The binder covered a surface made mostly of loops on an alpha/beta hydrolase fold-3 domain-containing protein from the Terrabacteria group. Nonpolar and aromatic side chains lay there among charged groups and exposed backbone.

Target sequence: MTNQTPNSDVVNLDSSEAESQDNFTPVTTEEGKLQQLIEWLEEHVSAYSYLSEVVPLGASEEDIRKARASVNDRGARMPDAIIHGSMMVLGAAVNHSSPYLAYADGKVEVTDTTVGDSPSVPVRVFVPKDPTGSVVVAAHGGAFWMGDGSLRENSFGPNMAALAARSGAIVVDVDYRLAPEHKVSEAVNDIVRVVASVADDSLQLQKLGAMPISDQNPIVLYGVSSGGHNVVSAVDQISQDTPVALLLVAPALDLRGAPAVWLQAFFGTSDDSAKEVSPGLHEPSRSMRVHVQAATRDTVVRPATEYLKKVEEAGGEASQAEFLATHQIAVPKVQREQITDAARFILEATHTERELPEDPAGEYDKEAIDRQNEESWGKS

The starting binder, 66 residues long: MKKIDAKKVLKKIIKILEKNQKKMTLEDVSKIVKEVVEKETKDGDKEEKKALEKVYYHILGTFIFG

Folding the sequences together gives this model.
């Protein structure tokens, strides 16, 4: 039977009308489900437009900020669009809950503050109800130039809330400085300063339930894509007395082949220096636990796998999990699996005793999803 | 001079990349995209070359950097 998604669930995005076709055979493979979602997003969601992601290098700082805000706003609609696309094309047998809806809704306290004063680094602190004592310092993605603002609010933030709730860790989301106004080395420095403030407890996380940082409770650095690049780069500047573990989601560890204009604008380096700003090509400076989440349909996997070999050669513990996803898109079930896998790594790396409950795989809460789709997370 | 359809070029590149993304590096992808873009813009005017240059950066941003 055809697509059975109820018309009352139609998303108010730039979508065309939902297609209703008789005689369609349901998709039965997980790869086919991903592909059907991708095709729906390409057809119905203008935020998925490939032409909207070009940074206007050479424009004024004000025009760059406007371009960033515009791209962030488009990206900010993607979480709801994915849920609605899932409902439209995958049917009622799929639990369409986002990680936030499944794990974090009503269970995480969120506080904004800053670290330091020259410059101050904005952070958002996610505190779960029953903290385990673990601490995560998180770096968002966005190709070094975007991913803040509304995108951080509506995409990265909800995922960090889900991670905090699922793992029991306090999550510190770093609103680090962005290229091209600031070089990536400044973003890396922002992360290093936040890590230092966790390590010496000047951020006062211990009164919120954090345990002191130690070899048994290392800081977990969580980085997505370009944020993965940034946390790996930060390790060399973090005190050797501050133990860390790395949780890297589709990290961008090898920038050879990047356009020379991006290397110059983002890193201040010549085209021949791409290796210098490719942290996956360097020997790790210390023994660490490192976990990589890799997407099956992504081009950053091989460099990340090669980096894990270097981690093991340096005496660390390397692990990798694969997820049926693109660099940017996964069906909601896979998104929840990624958060659960991340939570498992956090528990293991911090030697934390806590059971992870089974994912709620049953019927989805359609009413809750409809409410979320009418309002962006954190906007109203 | 033939008008270049940037969306058609983008779909061609995506189809090539989808077969082997996990086995590739950024260098591999950048080479393929550059070769296709250069071939498609060889006889294009300035506006067509700019449109395909945006496709090049979009693909690299979307599939490679995030």
């Amino acid at each position: 039977m055809t697509n059975q998604t109820p018309n009352s669930d139609v998303v108010n995005l730039d979508s065309s009308e939902a297609e209703s076709q008789d005689n369609f055979t349901p998709v039965t493979t997980e790869e086919g489900k991903l592909q059907q979602l991708i095709e729906w997003l390409e057809e119905h969601v203008s935020a998925y437009s490939y032409l909207s992601e070009v940074v206007p290098l050479g424009a004024s700082e004000e025009d760059i900020r406007k371009a960033r805000a515009s791209v962030n706003d488009r990206g900010a609609r993607m979480p709801d669009a994915i849920i609605h696309g899932s409902m439209m094309v995958l049917g009622a047998a799929v639990n369409h809950s986002s990680p936030y809806l499944a794990y974090a809704d009503g269970k995480v306290e969120v506080t904004d503050t800053t670290v330091g004063d020259s410059p101050s680094v904005p952070v958002r602190v996610f505190v779960p109800k029953d903290p385990t004592g673990s601490v995560v310092v998180a770096a968002h993605g966005g190709a070094f130039w975007m991913g803040d603002g509304s995108l951080r609010e509506n995409s990265f933030g909800p995922n960090m809330a889900a991670l905090a709730a699922r793992s029991g860790a306090i999550v510190v989301d770093v609103d680090y400085r962005l290229a091209p106004e600031h070089k990536v080395s400044e973003a890396v420095n922002d992360i290093v300063r936040v890590v230092a403030s966790v390590a010496d407890d000047s951020l006062q996380l211990q009164k919120l339930g954090a345990m002191p940082i130690s070899d048994q409770n290392p800081i977990v650095l969580y980085g997505v894509s370009s944020g993965g690049h940034n946390v790996v780069s930060a390790v060399d500047q973090i005190s050797q007395d501050t133990p860390v573990a790395l949780l890297l989601v589709a990290p961008a560890l090898d920038l050879r082949g990047a356009p020379a204009v991006w290397l110059q604008a983002f890193f201040g380096t010549s085209d021949d220096s791409a290796k210098e700003v490719s942290p996956g090509l360097h020997e790790p400076s210390r023994s660490m636990r490192v976990h990589v989440q890799a997407a099956t349909r992504d081009t950053v996997v091989r460099p990340a796998t090669e980096y894990l070999k270097k981690v093991e050669e340096a005496g660390g513990e390397a692990s990798q999990a694969e997820f049926l996803a693109t660099h940017q898109i996964a069906v909601p079930k896979v998104q929840r699996e990624q958060i659960t896998d991340a939570a498992r790594f956090i528990l293991e790396a911090t030697h934390t005793e806590r059971e992870l409950p089974e994912d709620p795989a049953g019927e989805y809460d359609k009413e809750a999803i409809d409410r979320q789709n009418e309002e962006s997370w954190g906007k109203s | 001079m033939k008008k270049i359809d940037a969306k058609k070029v983008l779909k061609k590149i995506i189809k090539i990349l989808e077969k082997n993304q996990k086995k590739m590096t950024l260098e591999d992808v950048s080479k393929i995209v550059k070769e296709v873009v250069e071939k498609e813009t060889k006889d294009g005017d300035k506006e067509e070359k700019k449109a395909l240059e945006k496709v090049y950066y979009h693909i690299l941003g979307t599939f490679i950097f995030g």

Its first helix and the following loop lay along the target's Arg297 to Pro303, its second helix met Leu255 to Ala258, and its third helix and tail reached Pro259, Trp262 and Phe144. All structures and outcomes here were computed, and none was tested experimentally. Each design was made from, and compared with, the best so far, called the reference.

The first design put leucine in place of His58, in the third helix, and glutamine in place of the terminal Gly66. The histidine had grazed the target's Ser49 and Val54, the glycine Gly142, Ala143, Ser225 and His327. The binder was predicted to hold about as tightly as the reference. Leu58 lay against Ser52 to Val54, and Gln66 hydrogen-bonded to Gly142, Ser225 and Gln328. Such bonds may only have repaid the cost of displacing water. Neither change was kept.

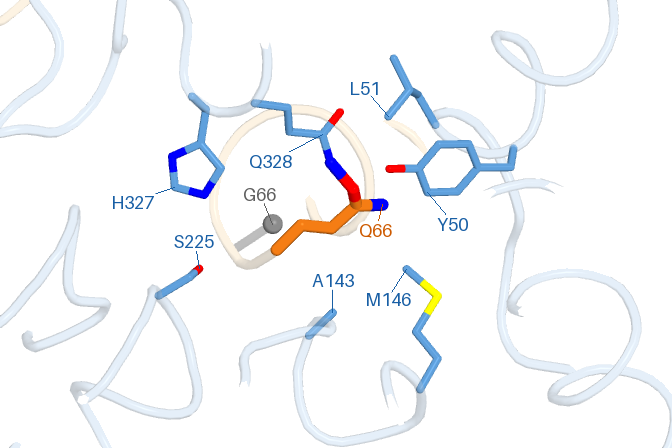
Glutamine in place of Gly66 near Leu51, Ser225 and Gln328, with the old side chain gray, the new one orange and target residues blue. Each close-up shows one of several predicted models, with close polar atoms joined by dashes; the text follows the consensus of the predictions, so the two can differ.

Next came valine in place of Leu10, methionine for Gln21, phenylalanine for His58 and valine for Phe63. Leu10 had no steady partner, Gln21 rested on the target's Arg297, and His58 and Phe63 made glancing contacts. The predicted effect was neutral, and the reference stood. Met21 extended along Arg297 to Thr299, Phe58 met Ser52 and Val63 met Thr299, while Val10 found no partner. Small gains and losses may have cancelled.

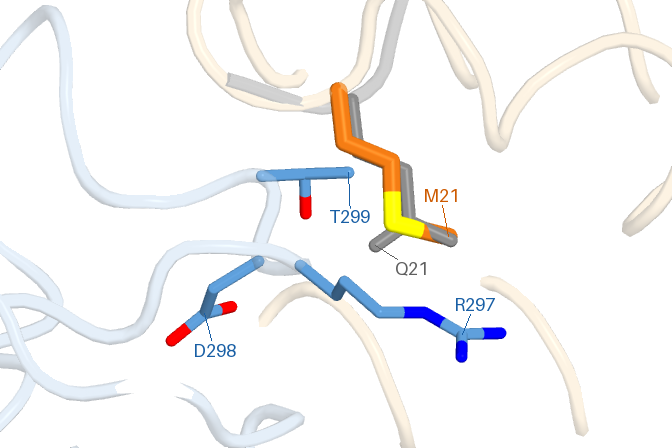
Methionine in place of Gln21, beside the target's Arg297, Asp298 and Thr299.

The binder was then altered only by tyrosine in place of the lightly engaged His58. Its modelled grip stayed as it was, and the change was dropped. The ring settled on the target's Ser52, a small polar residue that probably offered little surface to bury.

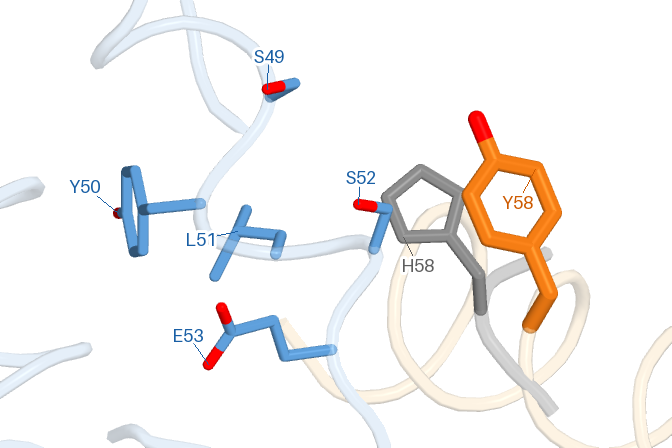
Tyrosine in place of His58, beside the target's Ser49 to Glu53.

Tyrosine in place of Phe63 added a hydroxyl to a tail residue that had brushed the target's Asp298, Thr299 and His327. Predicted engagement was comparable to the reference, which remained. Tyr63 found no steady partner, and the binder's Leu60 left Trp262. The ring apparently contributed little in this pose.

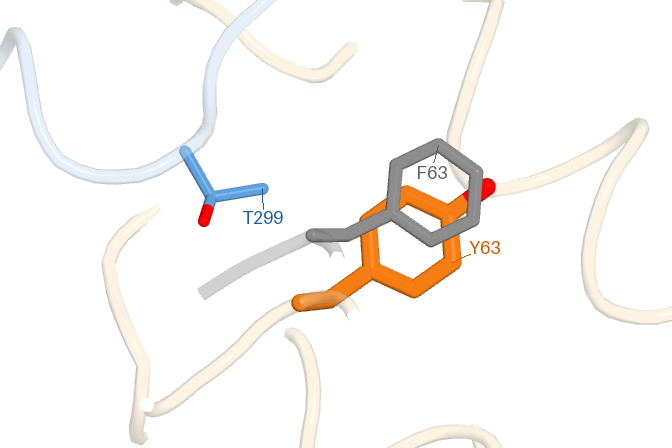
Tyrosine in place of Phe63, near the target's Thr299.

Another design had proline in place of Lys7, a first-helix residue without lasting target contact. Computed binding was unaffected, and the lysine was retained. Pro7 also stayed clear, although the binder's His58 now met Ser52 and its Phe65 met Ala252. Proline is often tolerated near the start of a helix, which may explain the indifference.

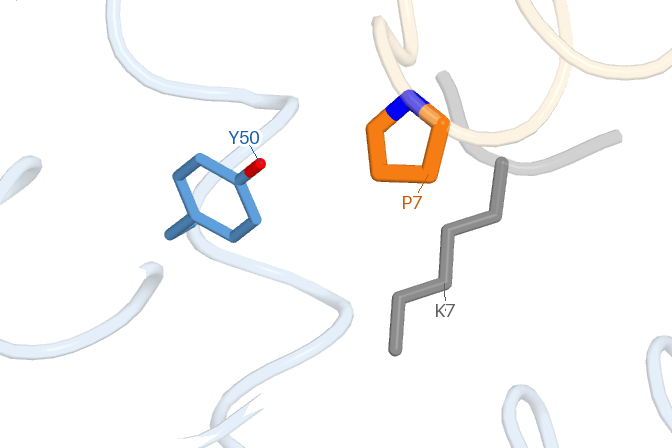
Proline in place of Lys7, with the target's Tyr50.

Methionine in place of Gln21 was then paired with arginine in place of Lys22, in the loop after the first helix. Gln21 had touched the target's Arg297. Lys22 had bonded backbone to backbone with Asp298, leaned on Val301 and formed a salt bridge with Glu322. This binder was predicted to hold more tightly and became the reference. Arg22 preserved those interactions, while Met21 again spread along Arg297 to Thr299. A flexible nonpolar chain and a broader charged group plausibly suited this stretch, but neither change was tested alone.

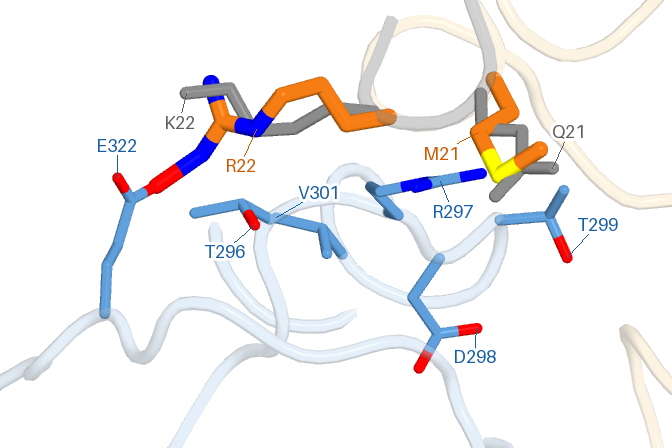
Methionine in place of Gln21 and arginine in place of Lys22, with the target's Thr296 to Thr299, Val301 and Glu322.

Isoleucine in place of Leu60 came with leucine in place of Phe63. In the new reference, Leu60 rested on the target's Pro259, and Phe63 lay against Thr299 and bonded to it through its backbone. The computed effect was neutral, so both were set aside. Ile60 reached Trp262 as well as Pro259, but Leu63 only skimmed Thr299 and the binder's Phe65 lost its bond to Ser225, perhaps an even trade.

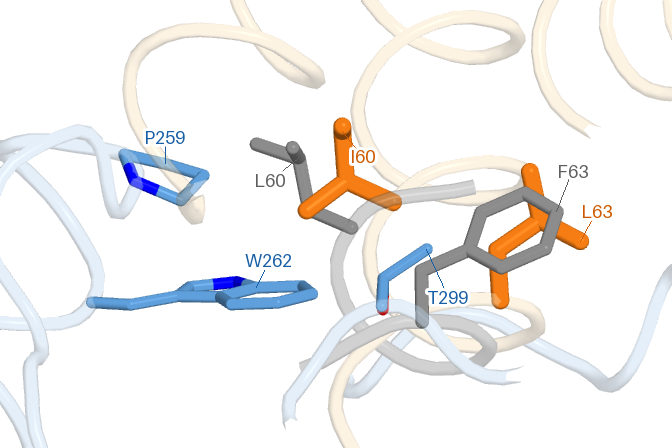
Isoleucine in place of Leu60 and leucine in place of Phe63, with the target's Pro259, Trp262 and Thr299.

The following design carried phenylalanine in place of Leu26, arginine for Glu27, asparagine for Asp28 and phenylalanine for Tyr57. Leu26 had fitted against the target's Leu255 to Ala258, Glu27 had engaged Arg256, Asp28 had grazed Arg302, and Tyr57 had covered Val54, Pro259, Val261 and Trp262. The predicted grip loosened, and the reference stayed. No reliable pose emerged, so new contacts could not be read. Removing acids near target arginines and adding a positive charge could have been costly, as could crowding at position 26.

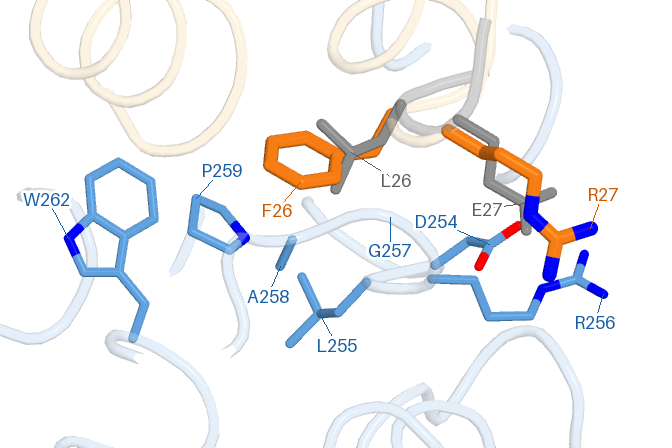
Phenylalanine in place of Leu26 and arginine in place of Glu27, beside the target's Asp254 to Pro259 and Trp262.

Valine in place of Glu18 was combined with tyrosine in place of Leu60. The glutamate had formed a salt bridge with the target's Arg297, and the leucine had touched Pro259. Modelled engagement fell, and neither was adopted. Val18 had no steady partner. Tyr60 covered Ala258, Pro259 and Trp262 and bonded to the backbone of Gly257, while the binder's Ser30 lost its own bond there. The tyrosine may thus have merely replaced one bond while the salt bridge went uncompensated.

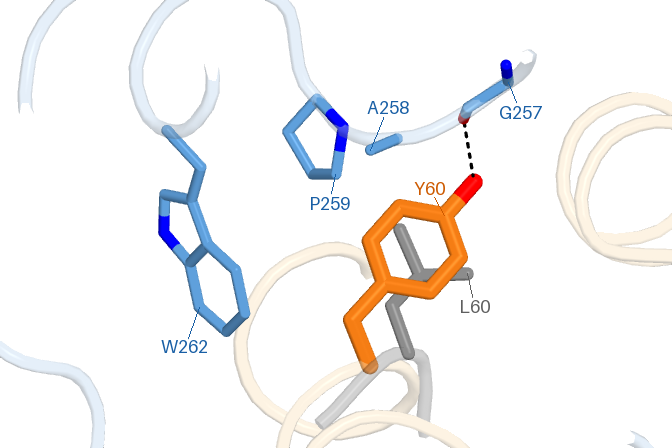
Tyrosine in place of Leu60, beside the target's Gly257 to Pro259 and Trp262.

Then came proline in place of Ala6, lysine for His58, glutamine for Gly61 and glycine for Ile64. Ala6 had no steady contact, and His58 bonded to the backbone of the target's Ser52. Gly61 had only approached Trp262, and Ile64 had grazed Ser225, Ala252, Thr299 and Val300. Predicted binding improved greatly, making this the reference.

Lys58 formed a salt bridge with the target's Glu53. Gln61 lay against Val54, Ala143 and Trp262 while hydrogen-bonding to Trp145 and the backbone of Glu53. Gly64 bonded to Thr299, the binder's Phe65 reached Phe266, and Pro6 stayed out of contact. Filling a gap with a side chain able both to pack and to bond probably helped, though the credit belonged to the set.

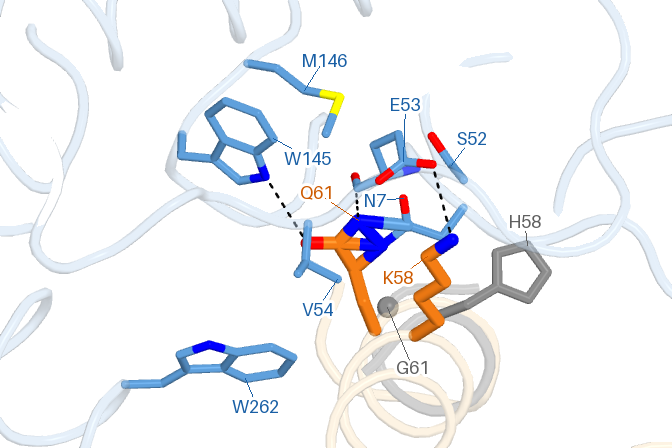
Lysine in place of His58 and glutamine in place of Gly61, with the target's Ser52 to Val54, Trp145 and Trp262.

Serine in place of Thr62 removed a methyl group from a third-helix residue that rested on the target's Leu51. The binder was expected to hold more tightly than the reference, and replaced it. Ser62 only brushed Leu51, His327 and Gln328, so the contacts did not explain the gain. Relief of crowding was one possibility.

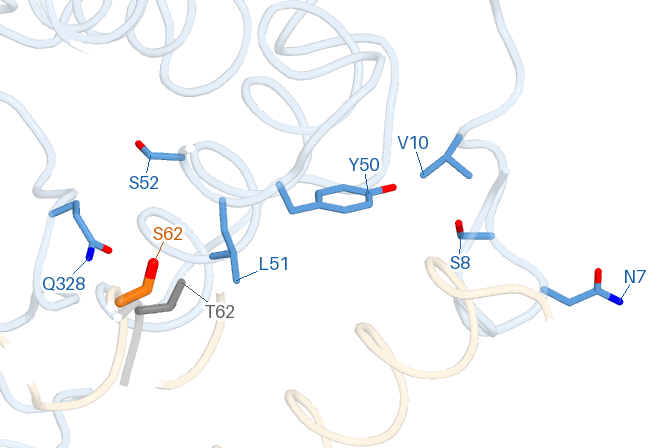
Serine in place of Thr62, near the target's Tyr50, Leu51, Ser52 and Gln328.

Alanine in place of Val29, which lay on the target's Thr299, accompanied glycine in place of Gln61, which bridged Glu53, Trp145 and Trp262. The predicted effect was severely detrimental, and the reference stood. Ala29 lost contact, and Gly61 scarcely reached Leu51 and Trp262. The salt bridge from Lys58 and the bond from Gly64 also vanished. This suggested that Gln61 supported its neighbours, although the loss of Val29 may have contributed.

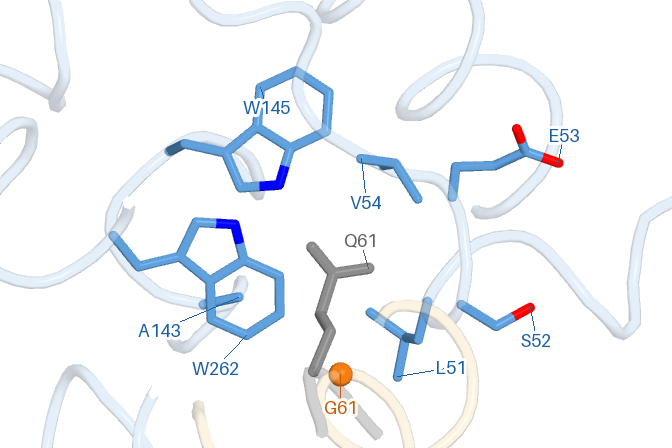
Glycine in place of Gln61, with the target's Glu53, Val54, Ala143, Trp145 and Trp262.

The binder was next given aspartate in place of the lightly touching Ser62 and arginine in place of Phe65. That ring had nestled among the target's Ala143, Phe144, Leu255, Ala258, Trp262, Phe266 and Phe267. The computed grip loosened sharply, and both changes were discarded. Arg65 lay instead against Tyr50, Leu51, Ala143 and Met146, Asp62 met Leu51, and Lys58 lost its salt bridge. New backbone bonds at position 65 probably could not make up for vacating an aromatic pocket, and a charge against leucine may have added to the cost.

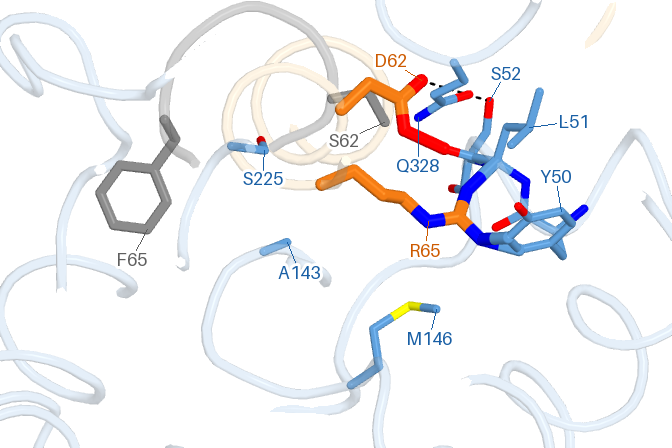
Arginine in place of Phe65 and aspartate in place of Ser62, near the target's Tyr50, Leu51, Ala143 and Met146, with the old binder overlaid on the new pose.

Serine in place of Gly64 added a side chain where the backbone had bonded to the target's Thr299. Predicted engagement was reduced, and glycine stayed. Ser64 still bonded to Thr299, but the binder's Phe63 shifted from Thr299 toward Tyr50, and its Thr25 left Pro303. The tail may have needed a backbone shape that glycine adopts most easily.

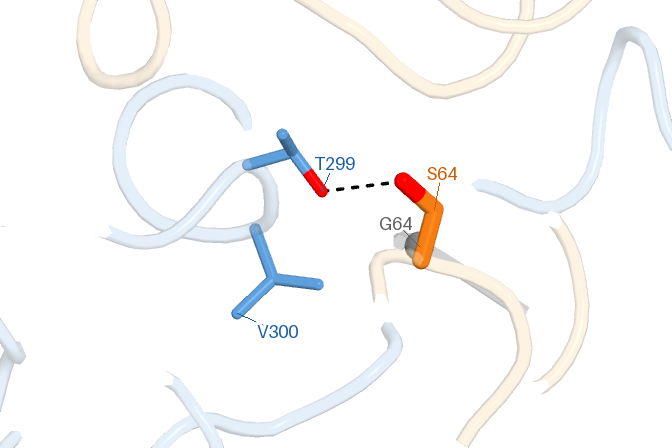
Serine in place of Gly64, beside the target's Thr299 and Val300.

A further design had leucine in place of Glu18, alanine for Ser30, valine for Tyr57 and tyrosine for Ile59. The old residues had respectively paired with the target's Arg297, bonded to Gly257, covered the patch around Trp262 and grazed Leu51. Modelled binding was far poorer, and the reference remained. The pose shifted: Leu18 touched Arg297 without a salt bridge, Ala30 lost contact, Val57 kept only Val54, and Tyr59 skimmed Thr299. Several anchors had gone together, so none could be blamed alone.

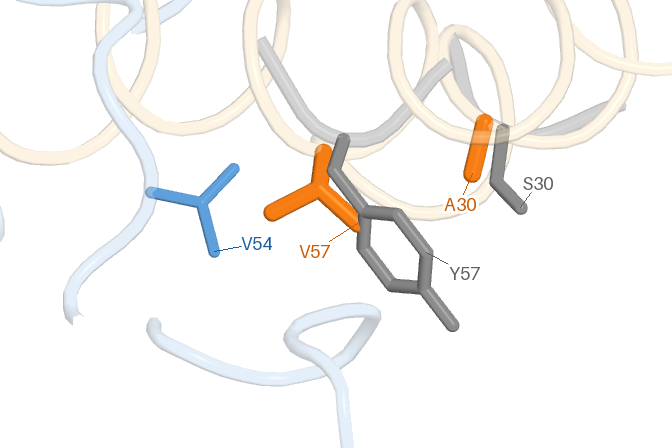
Valine in place of Tyr57 and alanine in place of Ser30, with the target's Val54 and the old binder overlaid on the new pose.

The best design was therefore the one that introduced Ser62, which also carried Pro6, Met21, Arg22, Lys58, Gln61 and Gly64. It was predicted to bind far better than the start, with a confidently modelled interface.

Final sequence: MKKIDPKKVLKKIIKILEKNMRKMTLEDVSKIVKEVVEKETKDGDKEEKKALEKVYYKILQSFGFG

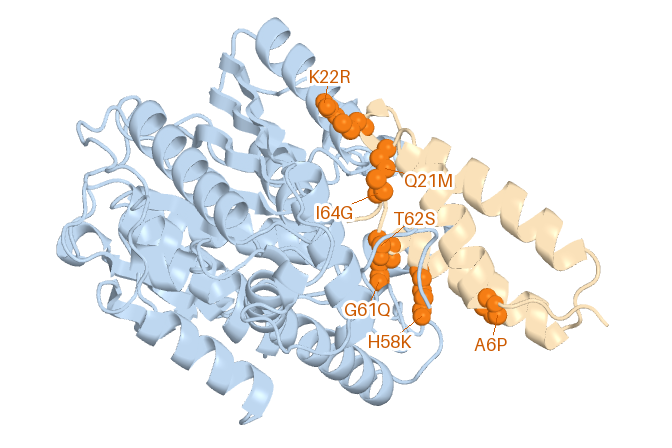
The final complex, with the target pale blue, the binder pale orange and side chains that differ from the start as orange spheres.

The predictions favored a binder with an aromatic ring at position 65, in the target's pocket of Phe144, Trp262, Phe266 and Phe267, and with Tyr57, Leu60 and Leu26 covering the nearby nonpolar surface. They favored glutamine at 61 to reach Trp145 and the Glu53 backbone, serine at 62 and glycine at 64. Around this core, the binder's Met21 and Val29 lay on Thr299, its Ser30 bonded to Gly257, and opposite charges met: binder Glu18, Arg22, Asp28 and Lys58 with target Arg297, Glu322, Arg302 and Glu53, respectively.

Most of these preferences came from grouped changes, and only those at 62 and 64 were isolated. Within that limit, the predictions argued against charge at 65, a side chain at 64, smaller residues at 57 or 61, and removal of the acids facing the target's arginines. Exchanging rings at 58 or 63 brought no predicted gain.